Editing a nanobody against a Clostridium DUF5659 protein

The starting design was a 125-residue nanobody (VHH) modelled against a DUF5659 domain-containing protein from Clostridium, or possibly one domain of it. All structures and effects on binding described here are computed estimates, not measurements. Residues are numbered sequentially along each chain, not by an antibody scheme.

Target: MERSNEIFENFSKKLYGFLVMKGIRYDRKYKHNQTGKWCWVYTMTDELSAALKEWQSNNPSVDKKNQL

Starting design: QVQLVESGGGSVQAGGSLRLSCVASGDTSDIATLGWFRQAPGKEREGVAALFRFEGTTYYADSVKGRFTVSLDNAKNTVYLQMNSLKPEDTALYYCAATVYRTRRPLDPSNYLYWGQGTQVTVSA

The predicted pose of the binder on its target:
Amino acid sequence: MERSNEIFENFSKKLYGFLVMKGIRYDRKYKHNQTGKWCWVYTMTDELSAALKEWQSNNPSVDKKNQL
Amino acid sequence: QVQLVESGGGSVQAGGSLRLSCVASGDTSDIATLGWFRQAPGKEREGVAALFRFEGTTYYADSVKGRFTVSLDNAKNTVYLQMNSLKPEDTALYYCAATVYRTRRPLDPSNYLYWGQGTQVTVSA
């Protein structure tokens, strides 16, 4: 599957900060008119994909035991 | 950070209906995309339906268009999948998923950061 040309629009300031720390730059940003939230626009690369997997592993869904 | 819990699965005869629910909790304010995925035994996980939270735009796999409806109740942080006219091929483990970004491929599971544990749907002939 080709992911290198995919554009994604990040609405998370926390994810933006993490990507800055990893040295990954956005292509452009804009303020979403309806919500007032910043949106950072990226192009998917192997480096970015790896960073997103790292982000996911550092912030896993909380494993709550629903069967007590 | 984000917990997703599905419910509403079960067994139903072909032609029947079920409504799945997925409650999101934790740090949900930045969730931008919510989706439903399914995986039958021996098959790859596939996208079923997705919703862009802020504009409300919905997307559906061709195999479910006209039968399934995804919706969101922002006040309850709950996404629903209304499944009508169910067929045996809809039998699968159904997952709720979420992420903090939008892409042009909202039915691709690789674009989702947070996942629920799944709820089983079984449709008998």

The binder's CDR3 ran alongside a target strand, with V100 and R102 making backbone-to-backbone hydrogen bonds to the target's F11 and E9. Between them, the binder's Y101 rested on target F8, N10 and L52. Further along CDR3, R105 formed a salt bridge with target E6, and L113 met a target helix at W55 and Q56. From CDR2, F54 lay against target F11, H32, T35 and K37, while E55 hydrogen-bonded to target H32. In CDR1, D27 and D30 paired with the target's K14 and K37. Each round edited the best design so far, called the template, and was compared with it.

Round 1 introduced R102Y/S110H, which outperformed the starting design in silico. The binder's R102 had formed a salt bridge with target E9 and a hydrogen bond with target Y30. Tyrosine gave up both but kept the backbone bond to E9 and the packing on F11, suggesting that this position did not need a charge. H110 only grazed the target's R3 and L68, where serine had made no lasting contact, and the binder's Y114 and W115 gained contacts with target N59 and N66. Neither edit could be credited separately, and both entered the template.

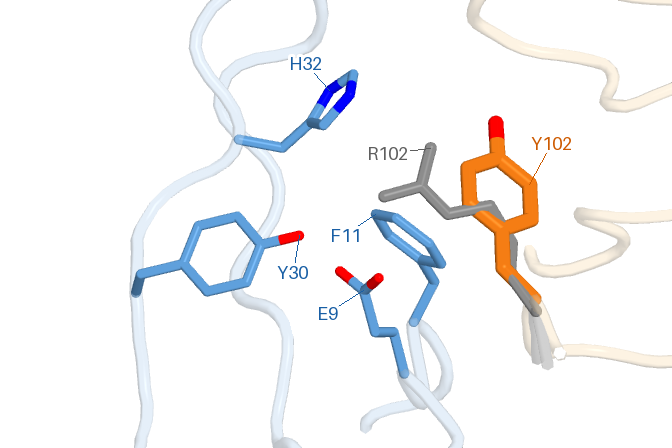
R102Y near target E9, F11, Y30 and H32, with the old side chain in gray, the new one in orange and target residues in blue. Here and below, any dashes link polar atoms that lie close in one sampled model; some don't hold up in repeat predictions, and the text doesn't count them.

In round 2, S29D/F54Y/E55V lowered predicted affinity sharply and left no reliable pose. In the template, the backbone of S29 bonded to target K37, and F54 and E55 both touched target H32. Valine could not reproduce the glutamate's hydrogen bond, and the tyrosine hydroxyl may have been awkward among the residues surrounding F54. The template was kept.

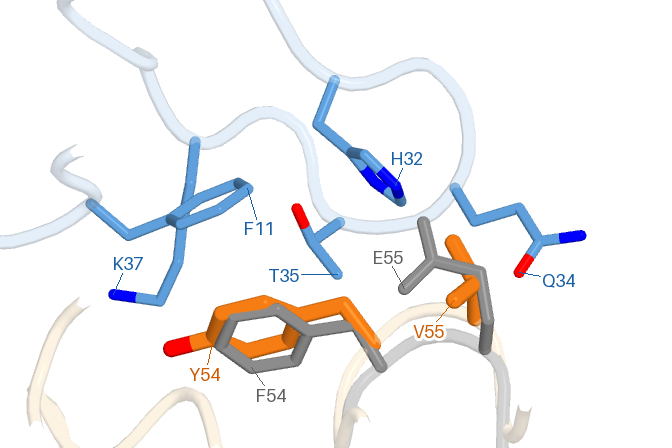
F54Y and E55V beside target F11, H32, T35 and K37.

Round 3 tested R104H/R105F/D108W, and the variant underperformed in silico. H104 lay on target I7 as the arginine had, and position 108 made no stable contact with either side chain. F105 still touched target E6 but could not form a salt bridge. That loss plausibly outweighed any relief from removing a positive charge near target R3. None of the edits was retained.

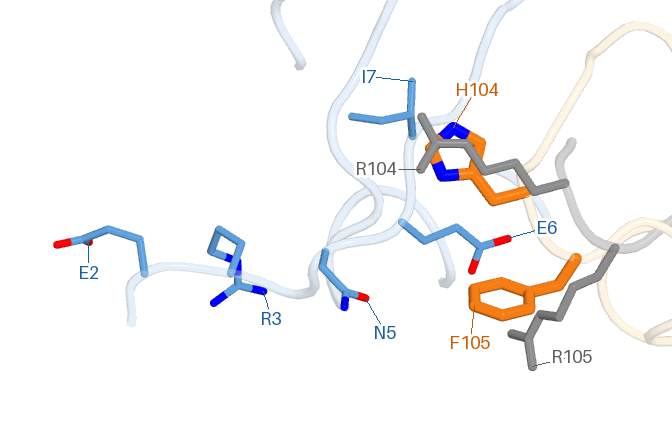
R104H and R105F with target R3, E6 and I7.

D108W/Y114A, in round 4, was predicted to be strongly deleterious, and the binder could no longer be placed with confidence. Y114 had hydrogen-bonded to target W55 and rested on N59, and alanine lacks both the hydroxyl and the ring. Since a pose had survived D108W in round 3, Y114A was the likelier cause. The pair was discarded.

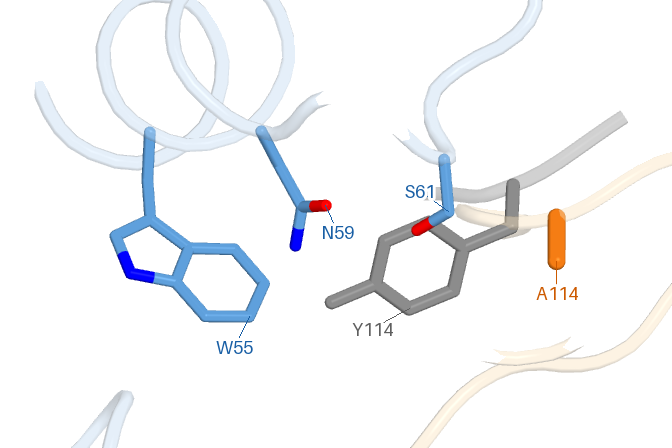
Y114A next to target W55, N59 and S61.

With F54G/R105F/Y112L in round 5, predicted affinity was much lower and no dependable complex emerged. Glycine removed the ring that had covered target F11, H32, T35 and K37, and R105F again removed the charge that paired with target E6. Y112 had only brushed target Q56, though it may have helped shape CDR3. Any of these could have contributed, and the template stayed as it was.

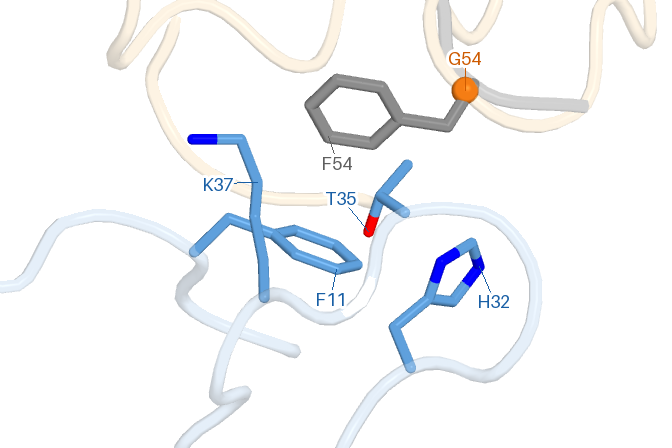
F54G laid onto the earlier design's pose, with target F11, H32, T35 and K37.

Round 6 made H110L/L113N, which underperformed the template by a wide margin in silico. L113 had packed against target W55 and made a backbone hydrogen bond to Q56, whereas the polar N113 only leaned on Q56. L110 picked up a backbone bond to Q56, and the binder's Y102 gained packing on target E9. These gains apparently did not compensate for losing a hydrophobic side chain against the helix, and both edits were dropped.

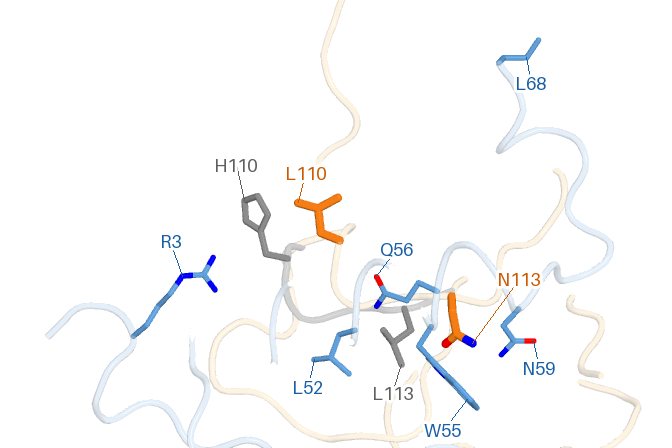
H110L and L113N among target R3, W55, Q56, N59 and L68.

The single edit Y101W was predicted to be deleterious in round 7. The larger ring stayed on target F8 but exchanged N10 for L15. Elsewhere in the binder, Y102 gained packing on target E9 while Y114 lost its contact with target N59. In this template, the extra bulk may have nudged the far end of CDR3 out of position. Tyrosine was kept.

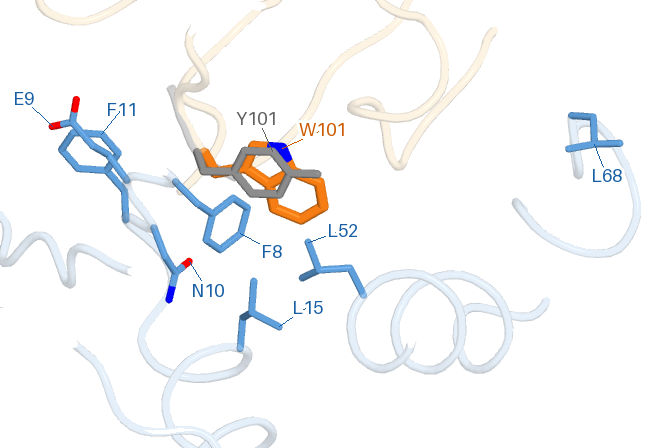
Y101W with target F8, N10, L15 and L52.

Round 8 tried D30Y alone, and predicted affinity fell steeply, with no credible pose remaining. The binder's aspartate had hydrogen-bonded to and packed on target S12, besides forming a salt bridge with K37. A bulky, neutral ring presumably fitted poorly in this lysine-rich corner of the target, where a short acid could satisfy both partners. The edit was rejected.

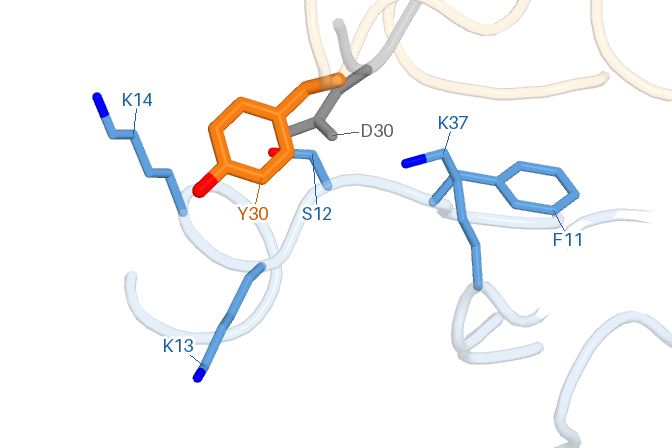
D30Y near target S12, K13, K14 and K37.

In round 9, F54L/Y102N was predicted to be highly deleterious and gave no trustworthy pose. Both of the original rings had rested on target F11. Leucine is hydrophobic but lacks a flat face, and asparagine is small and polar, so together they probably left F11 poorly covered. Their separate effects were unknown, and the template was unchanged.

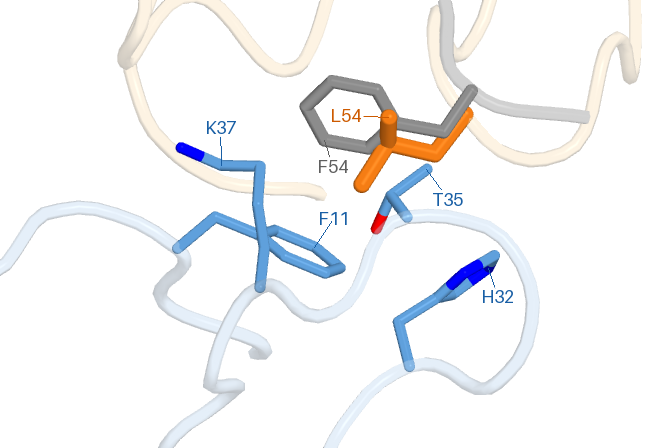
F54L beside target F11, H32, T35 and K37.

D30M/E55S/Y112L followed in round 10 and greatly underperformed in silico, again without a well-defined complex. Methionine could not pair with target K37 as D30 had, and serine was probably too short to reach target H32 in place of E55. The result agreed with round 8 in favoring aspartate at binder position 30, although the other two edits may have shared the blame. All three were set aside.

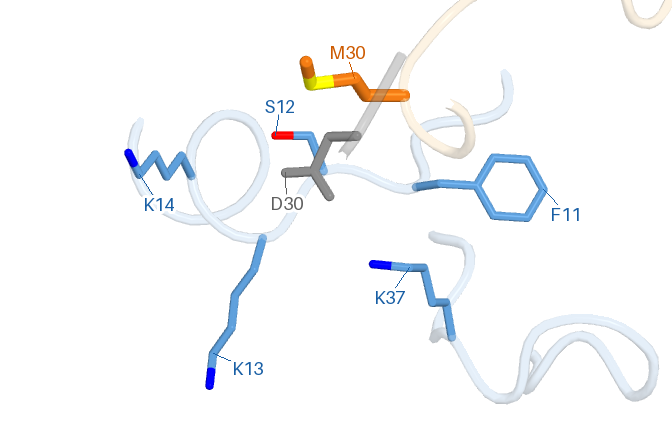
D30M with target S12, K14 and K37.

For H110I/Y114N, in round 11, predicted affinity was far below the template's. I110 found target K53, and N114 hydrogen-bonded to target S61 instead of engaging W55 and N59 as the tyrosine had. The binder's W115 also lost its packing on target N66. Together with round 4, this suggested that a smaller side chain at 114 poorly supported this edge of the interface, although neither round isolated the position. The template was retained.

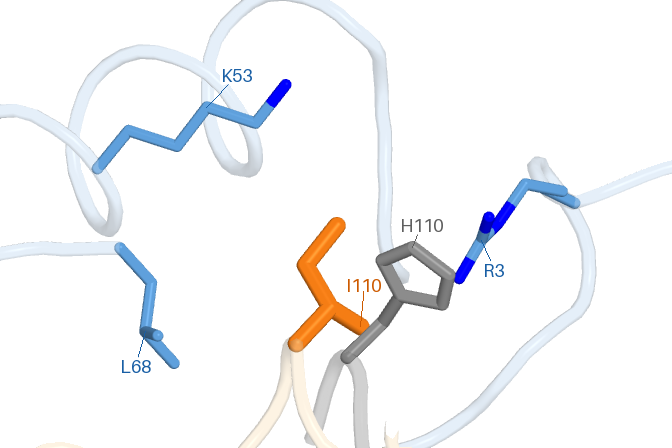
H110I near target R3, K53 and L68.

Round 12 combined Y101V/L113Y, which was predicted to be severely deleterious and left the binder's placement uncertain. A short, branched valine was unlikely to span target F8 and N10 as Y101 had. Tyrosine at 113 added bulk where leucine had met target W55 and Q56. With no pose to inspect, this round could not separate the two effects, and neither edit was adopted.

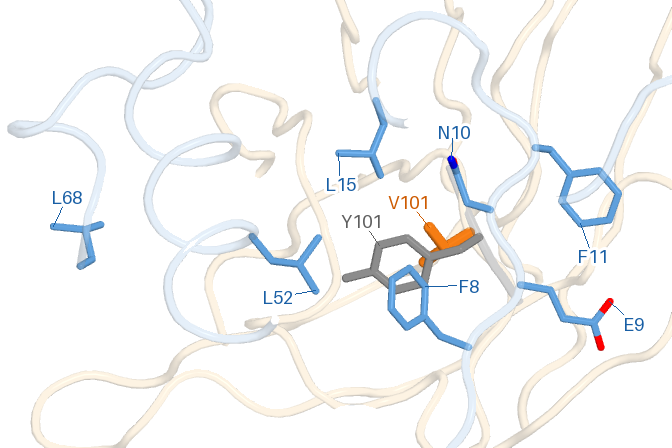
Y101V with target F8, N10, L15 and L52.

In round 13, V100T/Y101W/Y112T outperformed the template in silico. T100 preserved the valine's backbone bond to target F11 and its packing on S12, while W101 again lay on target F8 and L15. T112 made a backbone hydrogen bond to target Q56, which the tyrosine had only skimmed, and the backbone of H110 bonded to Q56 too. The binder's D30 and Y102 also gained packing on target F11 and E9, respectively. Because Y101W alone had been predicted to be deleterious, the threonines either accommodated the tryptophan or outweighed its cost, perhaps by letting CDR3 settle against the helix. All three edits went into the template.

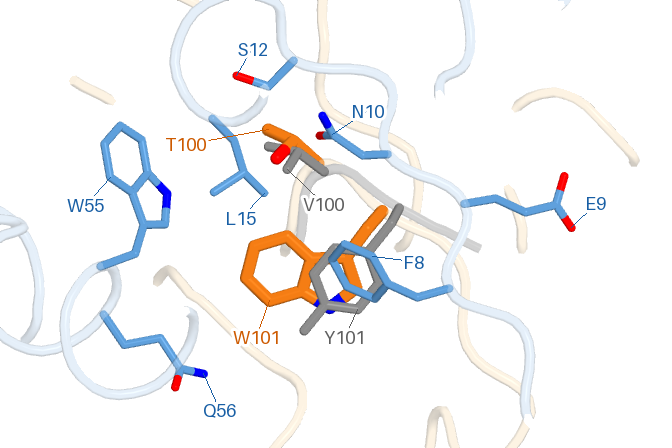
V100T and Y101W with target F8, N10, S12 and L15.

L113Y on its own was predicted to be roughly neutral in round 14. In this template, leucine packed on target Q56 and N59. Tyrosine kept those contacts, reached W55 and added a backbone bond to N59, and the binder's W101 also met target W55. The extra contacts brought no clear computed gain, so leucine stayed. This tolerance pointed to Y101V as the likelier problem in round 12, though the templates differed.

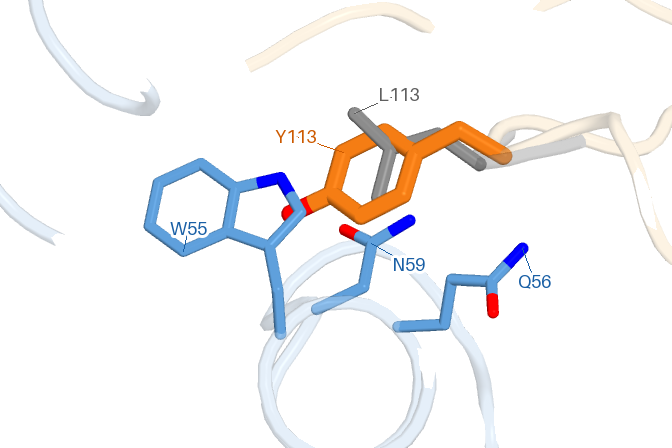
L113Y against target W55, Q56 and N59.

Round 15 introduced S29Y/E55D, and predicted affinity was substantially lower. Y29 kept the backbone bond to target K37 and added packing and further hydrogen bonding there. The shorter D55, however, lost the bond to target H32, and the binder's Y102 came off target F11 as F52 came onto it. The shortened acid and the rearrangement around F11 were both plausible causes. The edits were not carried forward.

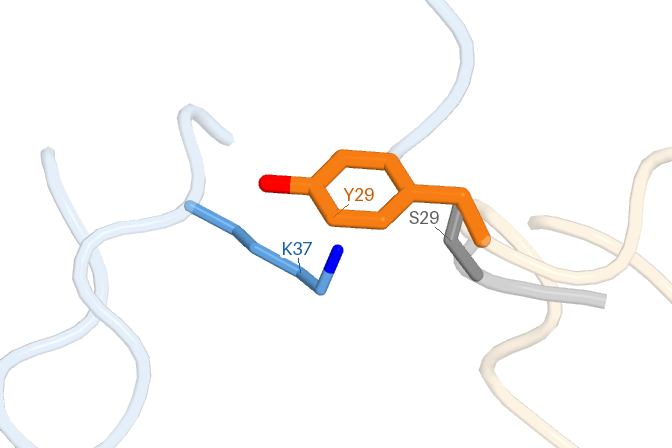
S29Y beside target K37.

N111L, in round 16, was predicted to be beneficial and joined the template. Asparagine had lightly touched target Q56, and leucine was similarly peripheral to target M44 and Q56. These faint contacts did not explain the gain.

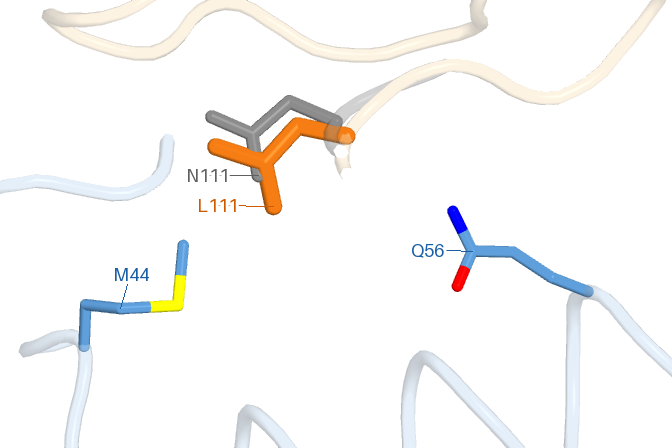
N111L near target M44 and Q56.

The best design overall came from round 16 and carried V100T/Y101W/R102Y/S110H/N111L/Y112T, all in CDR3. It far outperformed the starting design in silico, and its interface was modelled with confidence.

Final design: QVQLVESGGGSVQAGGSLRLSCVASGDTSDIATLGWFRQAPGKEREGVAALFRFEGTTYYADSVKGRFTVSLDNAKNTVYLQMNSLKPEDTALYYCAATTWYTRRPLDPHLTLYWGQGTQVTVSA

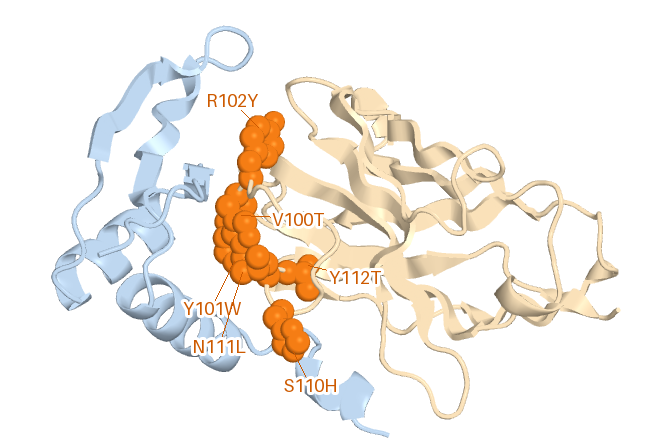
The whole final complex, with the target in pale blue, the binder in pale orange and side chains that differ from the start as orange spheres.

For this target, the predictions favored a CDR3 whose backbone at 100 and 102 paired with target F11 and E9. They favored aromatic rings at binder positions 54 and 102 to cover F11, and another at 101 against target F8, with tryptophan there succeeding only alongside T100 and T112. Around this core, the preferred binder residues were D30 for target K37, the full-length E55 for target H32 and R105 for target E6. Along the target helix, the better designs had backbone bonds from H110 and T112 to Q56, leucine at 111, a large, mostly hydrophobic residue at 113 and tyrosine at 114.

The predictions argued against replacing the binder's D30, altering F54 or E55, removing the charge at 105, shrinking 101 or 114, and placing a small polar residue at 102 or 113. Of these warnings, only the one for D30 rested on an isolated edit. Added contacts alone were a poor guide to predicted affinity.